Nanobody variants against a peptidase S24/S26 domain

An arginine on one strand of the target lay within reach of both aromatic and acidic side chains of the starting nanobody. The target was a Peptidase S24/S26A/S26B/S26C domain-containing protein from Pseudomonadota, possibly a single domain of it. All structures and binding outcomes here were predicted, and none was measured.

Target sequence: MTEGCAANEPYALRVMGDSMEPEFPDGIVIIVEPGGVLQSGSYVVAMHEGQHIFRQLVIEEGERWLLCPLKEGYPTLEISGSSAIKGVVVQKAGRRRADRKHYY

Starting nanobody (VHH, 119 residues): EVQLVESGGGLVKPGGSLRLSCAASGFTASTFDMFWFRQAPGKEREFVSAIFTDGDTAYADSVKGRFTISRDNAKNSLYLQMNSLRAEDTAVYYCVTQEEVKPYYPAYWGQGTLVTVSS

In silico complex, binder last:
Amino acid sequence: MTEGCAANEPYALRVMGDSMEPEFPDGIVIIVEPGGVLQSGSYVVAMHEGQHIFRQLVIEEGERWLLCPLKEGYPTLEISGSSAIKGVVVQKAGRRRADRKHYY
Amino acid sequence: EVQLVESGGGLVKPGGSLRLSCAASGFTASTFDMFWFRQAPGKEREFVSAIFTDGDTAYADSVKGRFTISRDNAKNSLYLQMNSLRAEDTAVYYCVTQEEVKPYYPAYWGQGTLVTVSS
């Protein structure tokens, strides 16, 4: 028995920064599923250089896994595979109606 | 040690109201975000509502305008006022908390309280 079983439950985060604008403005709430289905185009929370980051996963031919920002000026990062990914964003919720959307 | 105990569930007719409570202990309310999640039979757990340490709130679209989250820091309690209940709101409702600095590993879930919305 480990705390990992409890850590697989969904959780909510507020987005910090502008790297995922315009789709995820700074301060928007995202709902993350640790066991969510990963596919190219998924929005993910990942561990990179000891920090959690929020990016779009892009899986290219040859199974290259990339963590891509939505806003210019931030690096695209390559990861070795799914082990770096901590969860998939399945909802966003904000103060304004336009900021509310589900990602399945 | 963090403990969360939900109450207030029950059987209610469509259009009715219920108020859920969560008695929390073992943490300082000002440093923990608190949430309601629910799980309907045969479905995955889904987010219902959040209240953050600074008082900001968020709601799933399916409950917005019908449900209101609140907290009473003096009583270390979380509440969910549920109005205009629908059959699809039938689920086990869970009180959930996470430390603000460790949001990637939700540490603490209650045992849940059943809400049944039925004619």

Numbering ran sequentially along each chain, without an antibody scheme. The target's arginine, Arg14, met Phe52, Asp54 and Asp56 of the binder's CDR2 loop. In CDR3, Gln98 hydrogen-bonded to the backbone of target Ala12, while Pro103 and Tyr104 covered a patch around target Leu13. Framework residues lay against target Glu9, Pro10 and Ile31. Each round was made from the best design so far, called the parent.

Round 1 swapped aspartate 54 to tyrosine and glutamine 98 to isoleucine, and the variant was predicted to bind worse than the start. The swaps removed the side chains that formed a salt bridge with target Arg14 and a hydrogen bond to target Ala12. No reliable pose emerged, and the two effects could not be separated.

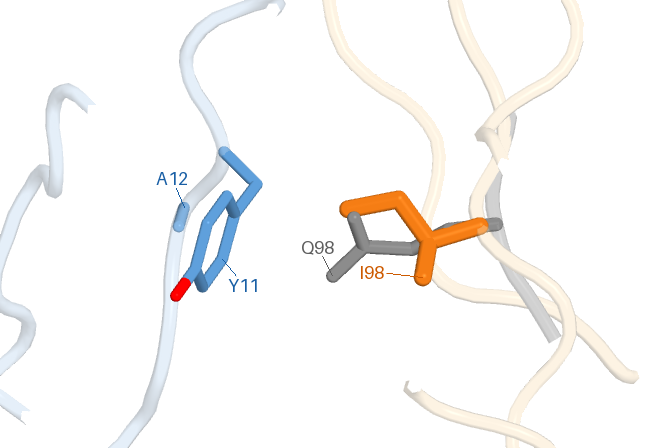
Glutamine 98 to isoleucine, overlaid on the parent's pose, with the old side chain gray, the new one orange and target Tyr11 and Ala12 blue. In every panel, a dashed line is a polar contact in that particular model; the discussion ignores those that don't recur across predictions.

In round 2, phenylalanine 52 to isoleucine scored below the parent. The ring had rested against target Arg14 and Val29. The variant could not be placed with confidence, but a smaller, branched side chain would plausibly cover an arginine less well than a flat ring.

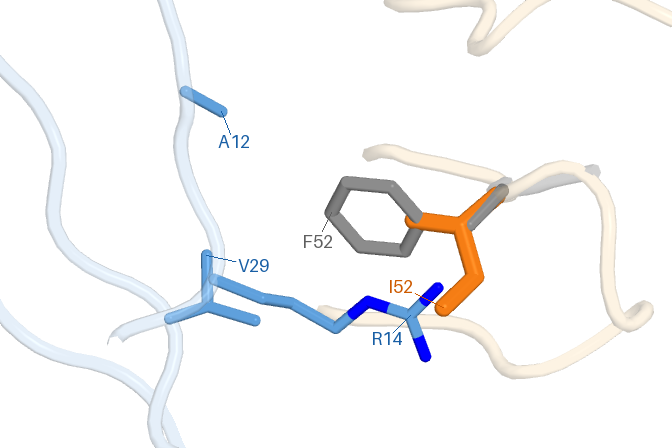
Phenylalanine 52 to isoleucine, overlaid on the parent's pose, with target Ala12, Arg14 and Val29.

Round 3 paired phenylalanine 35 to leucine, in CDR1, with proline 103 to isoleucine. Predicted affinity increased. Leu35 only grazed target Ala12, where the ring had packed, and Ile103 reached target Tyr11 and His52 as well as Leu13. Its neighbour Tyr104 lost contact with target Tyr11, Leu13 and Val45. This mixed exchange did not show which swap helped, and both went into the new parent.

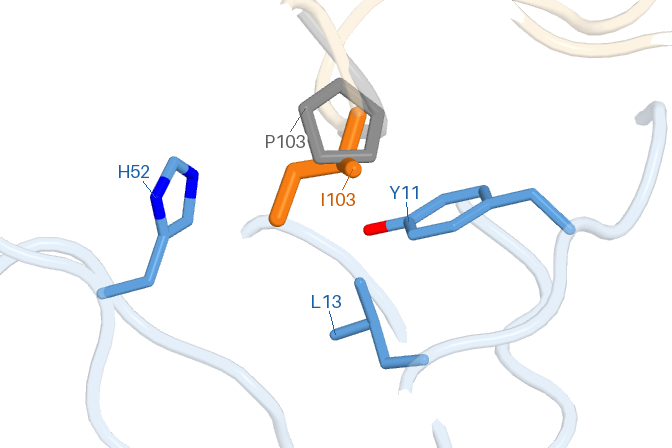
Proline 103 to isoleucine, with target Tyr11, Leu13 and His52.

Round 4 changed threonine 57 to proline in CDR2 and alanine 107 to tyrosine in CDR3, a pair predicted to be strongly deleterious. Thr57 had shared a backbone hydrogen bond with target Arg96, and Ala107 had lightly touched target Glu9 and Pro10. Proline may have disturbed the backbone, or tyrosine may have been too bulky, but there was no dependable pose to check.

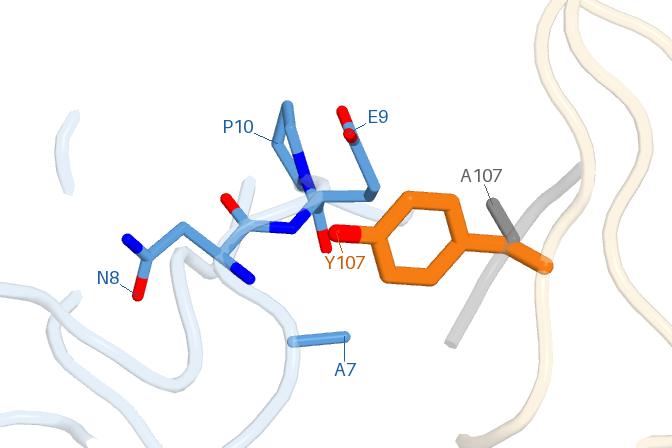
Alanine 107 to tyrosine, overlaid on the parent's pose, with target Ala7, Asn8, Glu9 and Pro10.

Round 5 returned isoleucine 103 to proline and scored above the parent. Proline packed only against target Leu13, giving up Tyr11 and His52, so the contacts did not explain the gain; its rigidity may have suited the loop. This variant became the parent. It differed from the start only by Leu35, which identified that swap as predicted to be beneficial on its own.

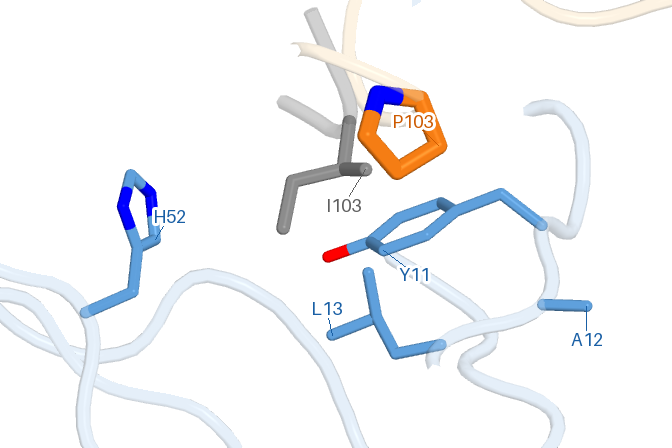
Isoleucine 103 to proline, with target Tyr11, Ala12, Leu13 and His52.

With threonine 57 to isoleucine and glutamine 98 to asparagine in round 6, predicted affinity decreased sharply. Both original residues had hydrogen-bonded to the target's backbone, at Arg96 and Ala12 respectively. The variant gave no trustworthy complex, and neither swap could be blamed alone.

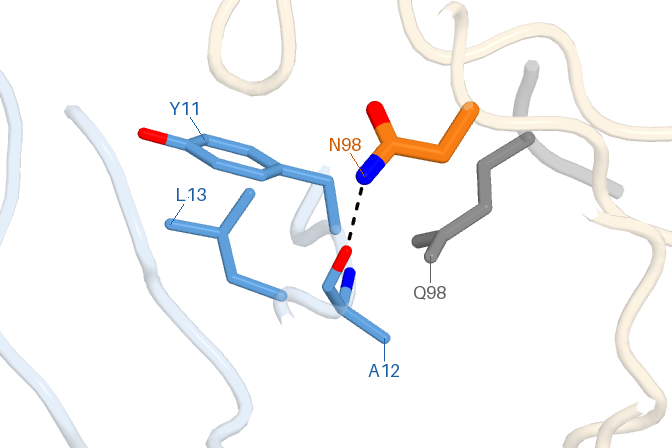
Glutamine 98 to asparagine, with target Tyr11, Ala12 and Leu13.

Round 7 made the single swap glutamine 98 to threonine, which was predicted to bind far worse. The pose became uncertain. Threonine is polar but short and branched, so it probably could not reproduce glutamine's reach to the backbone of target Ala12.

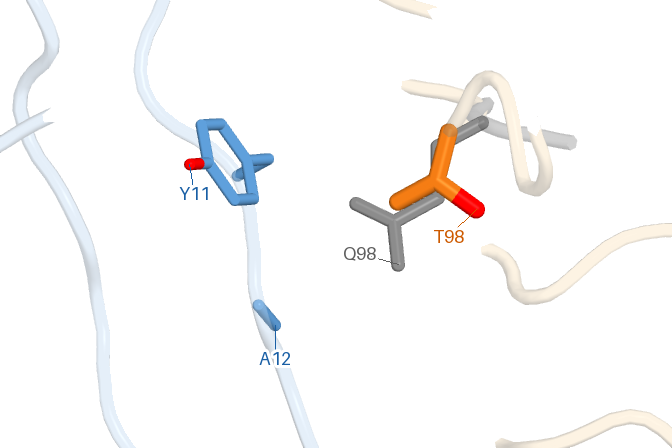
Glutamine 98 to threonine, overlaid on the parent's pose, with target Tyr11 and Ala12.

Aspartate 54 to serine, in round 8, scored far below the parent. The salt bridge with target Arg14 gave way to a marginal contact, and the binder shifted. A small neutral hydroxyl was apparently no substitute for a carboxylate facing this arginine.

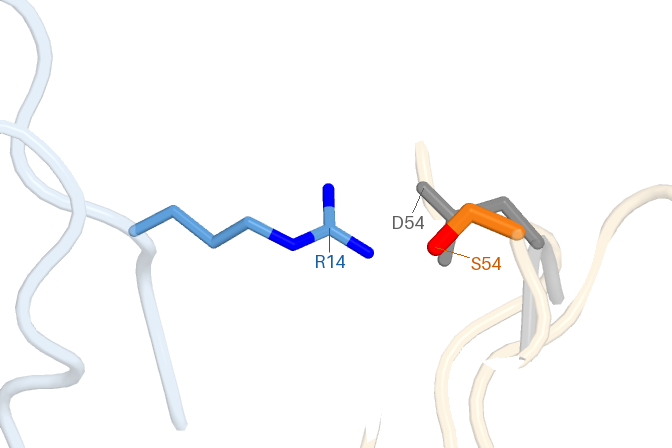
Aspartate 54 to serine, with target Arg14.

Round 9 combined threonine 57 to isoleucine with proline 106 to histidine in CDR3. The pair was predicted to be neutral and was not kept. In a shifted pose, Ile57 lost the backbone bond to target Arg96, while His106 met target Ala7, where proline had made no steady contact. Binder Glu100 gained a hydrogen bond to target His52, but binder Glu44 approached the like charge of target Glu33. Gains and losses may have cancelled.

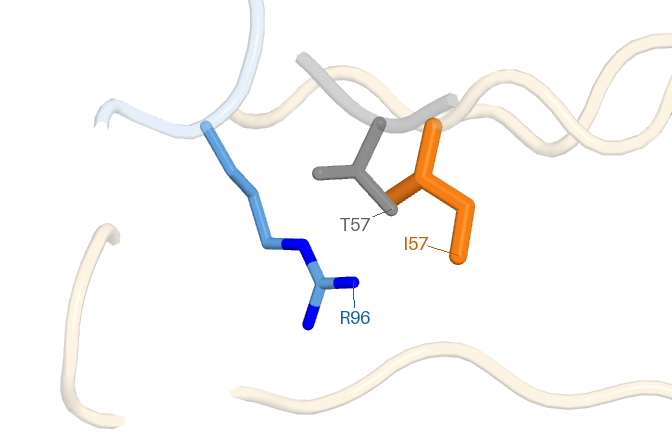
Threonine 57 to isoleucine, with target Arg96.

Round 10 swapped aspartate 56 to tryptophan, and predicted affinity decreased greatly. In the parent, the aspartate had formed salt bridges with target Arg14 and Arg95, packed against Arg97 and bonded to the backbone of Ala98. Tryptophan lay against target Arg14, Gly27 and Arg95 in a displaced pose. Its bulk seemed a poor exchange for a negative charge among so many arginines.

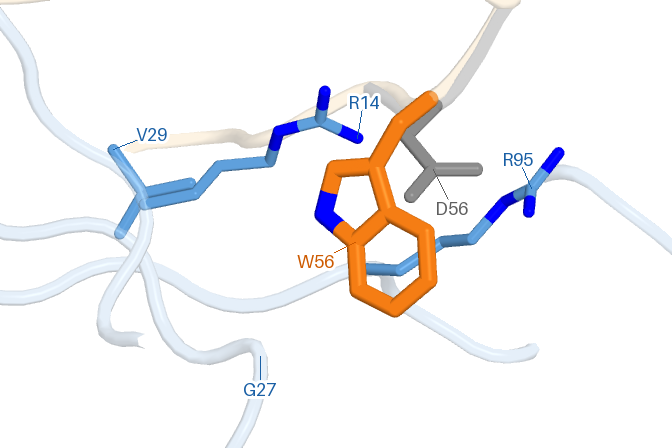
Aspartate 56 to tryptophan, with the parent overlaid on the new pose beside target Arg14, Gly27, Val29 and Arg95.

In round 11, glycine 55 to lysine in CDR2 scored level with the parent, which was retained. Both residues only brushed target Ala98, suggesting that this position contributed little despite lying between the two aspartates.

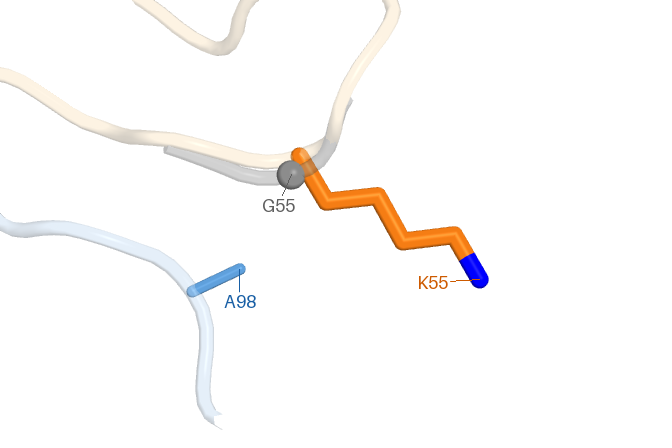
Glycine 55 to lysine, with target Ala98.

Round 12 took aspartate 56 to glutamine and proline 103 to leucine. The variant was predicted to bind much worse. Gln56 hydrogen-bonded to target Arg14 and the Gly27 backbone but made no salt bridges, while Leu103 touched target His52 as well as Leu13. The binder moved, losing the backbone hydrogen bond from its Phe47 to target Gln91, and target Arg100 came near both an attracting Asp61 and a repelling Lys64 on the binder. The missing charge at 56 was a likely cause, though it was not isolated here.

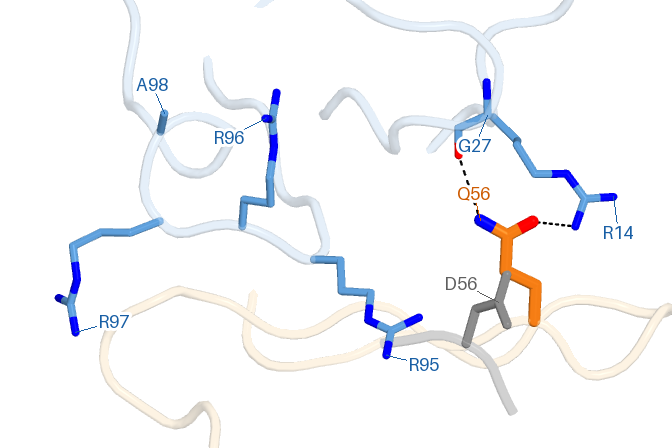
Aspartate 56 to glutamine, with target Arg14, Gly27 and Arg95 through Ala98.

Aspartate 54 to glycine and alanine 58 to serine, both in CDR2, were predicted in round 13 to be strongly deleterious. Asp54 had paired with target Arg14, and Ala58 had sat against target Val29. No convincing pose remained. The result fitted the earlier losses of Asp54, although serine could also have contributed.

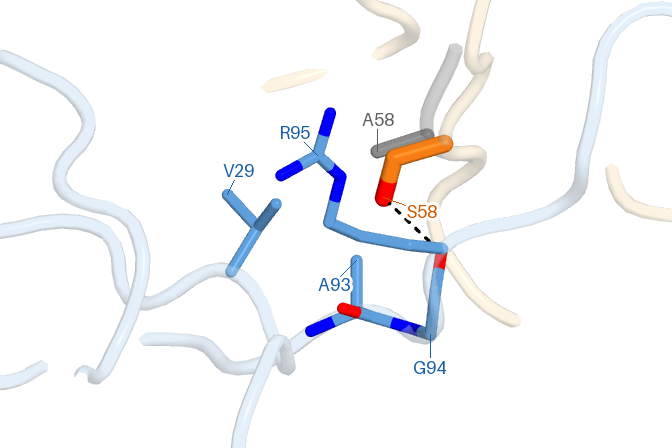
Alanine 58 to serine, with target Val29, Ala93, Gly94 and Arg95.

Round 14 changed alanine 58 to arginine and proline 106 to tyrosine, and the variant was predicted to bind better. Arg58 kept the contact with target Val29, hydrogen-bonded to the backbone of Gly27 and lay against Arg14 despite their like charges, which the binder's nearby aspartates may have offset. Tyr106 covered target Ala6 and Ala7, a small nonpolar surface on a helix that proline had left unused.

The pose shifted too. Binder Glu100 and Lys102 gained hydrogen bonds to target His52 and the Gly50 backbone, respectively. Binder Phe47 replaced Phe52 on target Val29, and binder Phe37 left target Pro10. Neither swap could take sole credit, and both were carried into the new parent.

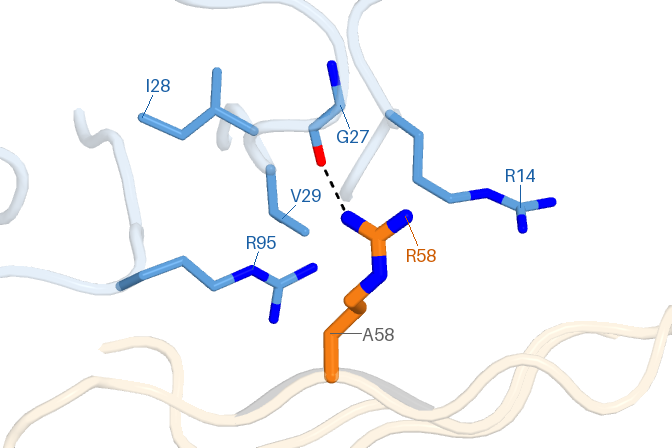
Alanine 58 to arginine, with the earlier binder overlaid on the new pose beside target Arg14, Gly27, Ile28, Val29 and Arg95.

In round 15, arginine 58 to glutamine with alanine 107 to glycine scored below the parent. Gln58 held on to target Gly27 and Val29 but left Arg14, and binder Phe52 returned to Val29. Gly107 lost alanine's backbone hydrogen bond with target Ala6 and most of its contact with Glu9. Relieving the like-charge pairing apparently did not make up for these losses.

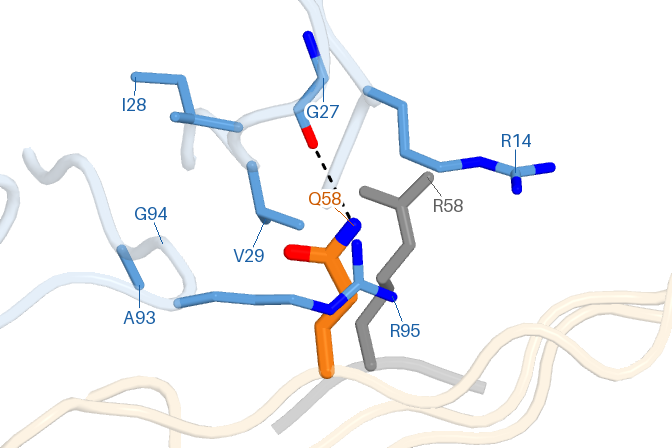
Arginine 58 to glutamine, with target residues including Arg14, Gly27 and Val29.

Round 16 swapped proline 103 to glycine and alanine 107 to glycine. Predicted affinity decreased. Gly103 kept a backbone hydrogen bond to target His52 but lost proline's packing against Lys86, and Gly107 only skimmed target Ala6 and Glu9. The hydrogen bonds from binder Glu100 and Lys102 also disappeared, as might happen if the glycines loosened CDR3.

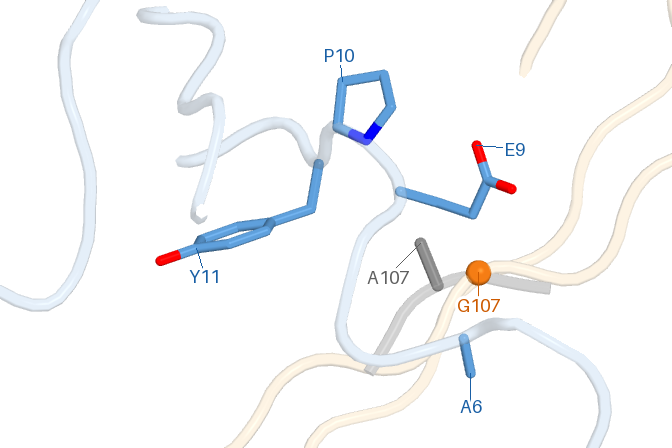
Alanine 107 to glycine, with target Ala6, Glu9, Pro10 and Tyr11.

Tyrosine 105 to phenylalanine and tyrosine 106 to methionine, in round 17, left predicted affinity essentially unchanged, and the parent stayed. In CDR3, position 105 still packed against target Tyr11, Leu13 and His52, and position 106 against target Ala6 and Ala7. Nonpolar coverage seemed to matter more than either hydroxyl.

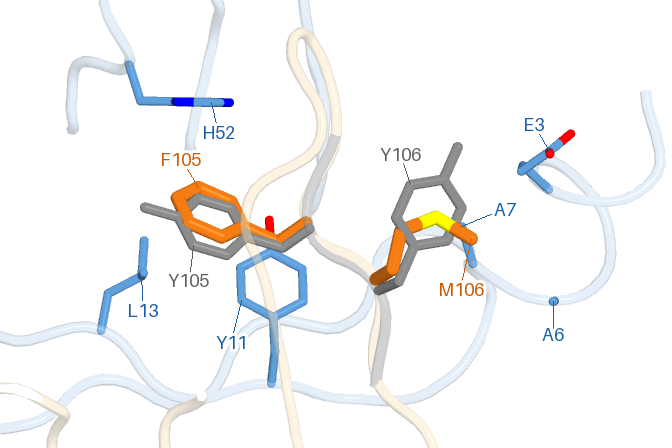
Tyrosine 105 to phenylalanine and tyrosine 106 to methionine, with target Glu3, Ala6, Ala7, Tyr11, Leu13 and His52.

Round 18 combined glutamine 98 to asparagine with proline 103 to glycine and scored far below the parent. Asn98 still bonded to the backbone of target Ala12 and also touched Tyr11, while Gly103 lost target Lys86. Hydrogen bonds from binder Glu100, Lys102 and Ala107 were lost. The drop exceeded that of round 16, which shared Gly103, hinting that the shorter amide reached its partner only at a cost to the rest of the loop.

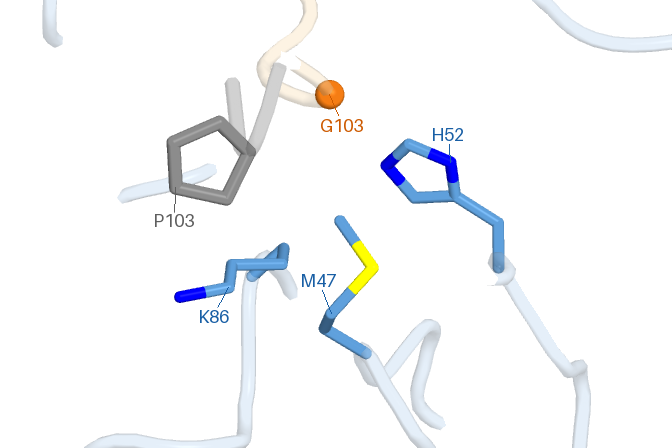
Proline 103 to glycine, with target Met47, His52 and Lys86.

Round 19 changed glutamine 98 to tryptophan and lysine 102 to threonine, and the variant was predicted to bind far worse. The original CDR3 residues had bonded to the target's backbone at Ala12 and Gly50. No pose was reliable enough to show new contacts, but the result matched every other variant lacking Gln98.

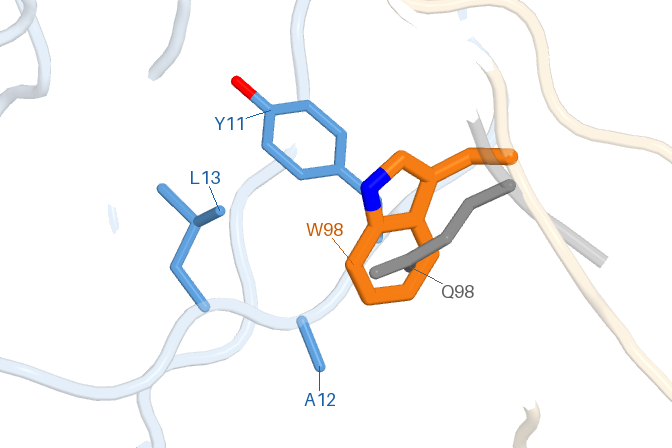
Glutamine 98 to tryptophan, overlaid on the parent's pose, with target Tyr11, Ala12 and Leu13.

The best design of the series was the round 14 variant, carrying phenylalanine 35 to leucine, alanine 58 to arginine and proline 106 to tyrosine. It was predicted to bind far better than the start, and its interface was modelled with confidence.

Final sequence: EVQLVESGGGLVKPGGSLRLSCAASGFTASTFDMLWFRQAPGKEREFVSAIFTDGDTRYADSVKGRFTISRDNAKNSLYLQMNSLRAEDTAVYYCVTQEEVKPYYYAYWGQGTLVTVSS

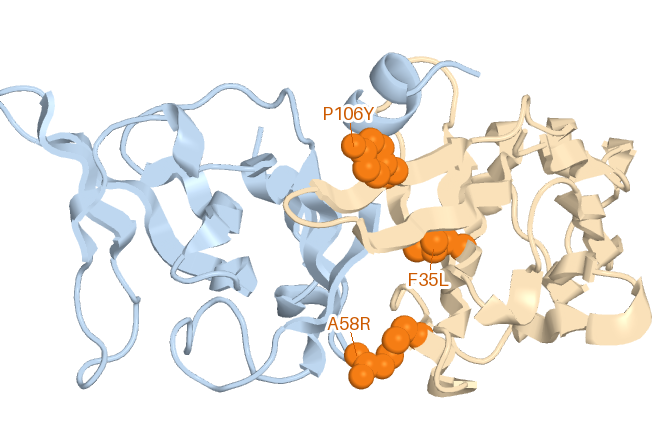
The whole final complex, with the target pale blue, the binder pale orange and the side chains that differ from the start as orange spheres.

Taken together, the predictions favored a binder that met target Arg14 with aspartates at 54 and 56 and an aromatic ring at 52, and that reached the backbone of target Ala12 with glutamine at 98. They preferred leucine to phenylalanine at 35, and proline at 103. Arginine at 58, against target Gly27 and Val29, was favored together with a large side chain at 106 over target Ala6 and Ala7. Tyrosine or methionine served at 106, as did tyrosine or phenylalanine at 105 over target Tyr11, Leu13 and His52. Framework residues Phe37, Arg45, Phe47 and Trp109 completed the modelled interface but were never varied.

The predictions argued most clearly against removing either CDR2 negative charge or replacing Gln98, even with asparagine. They also disfavored glycine at 103 or 107, and proline at 57 together with tyrosine at 107, although that evidence came only from paired swaps.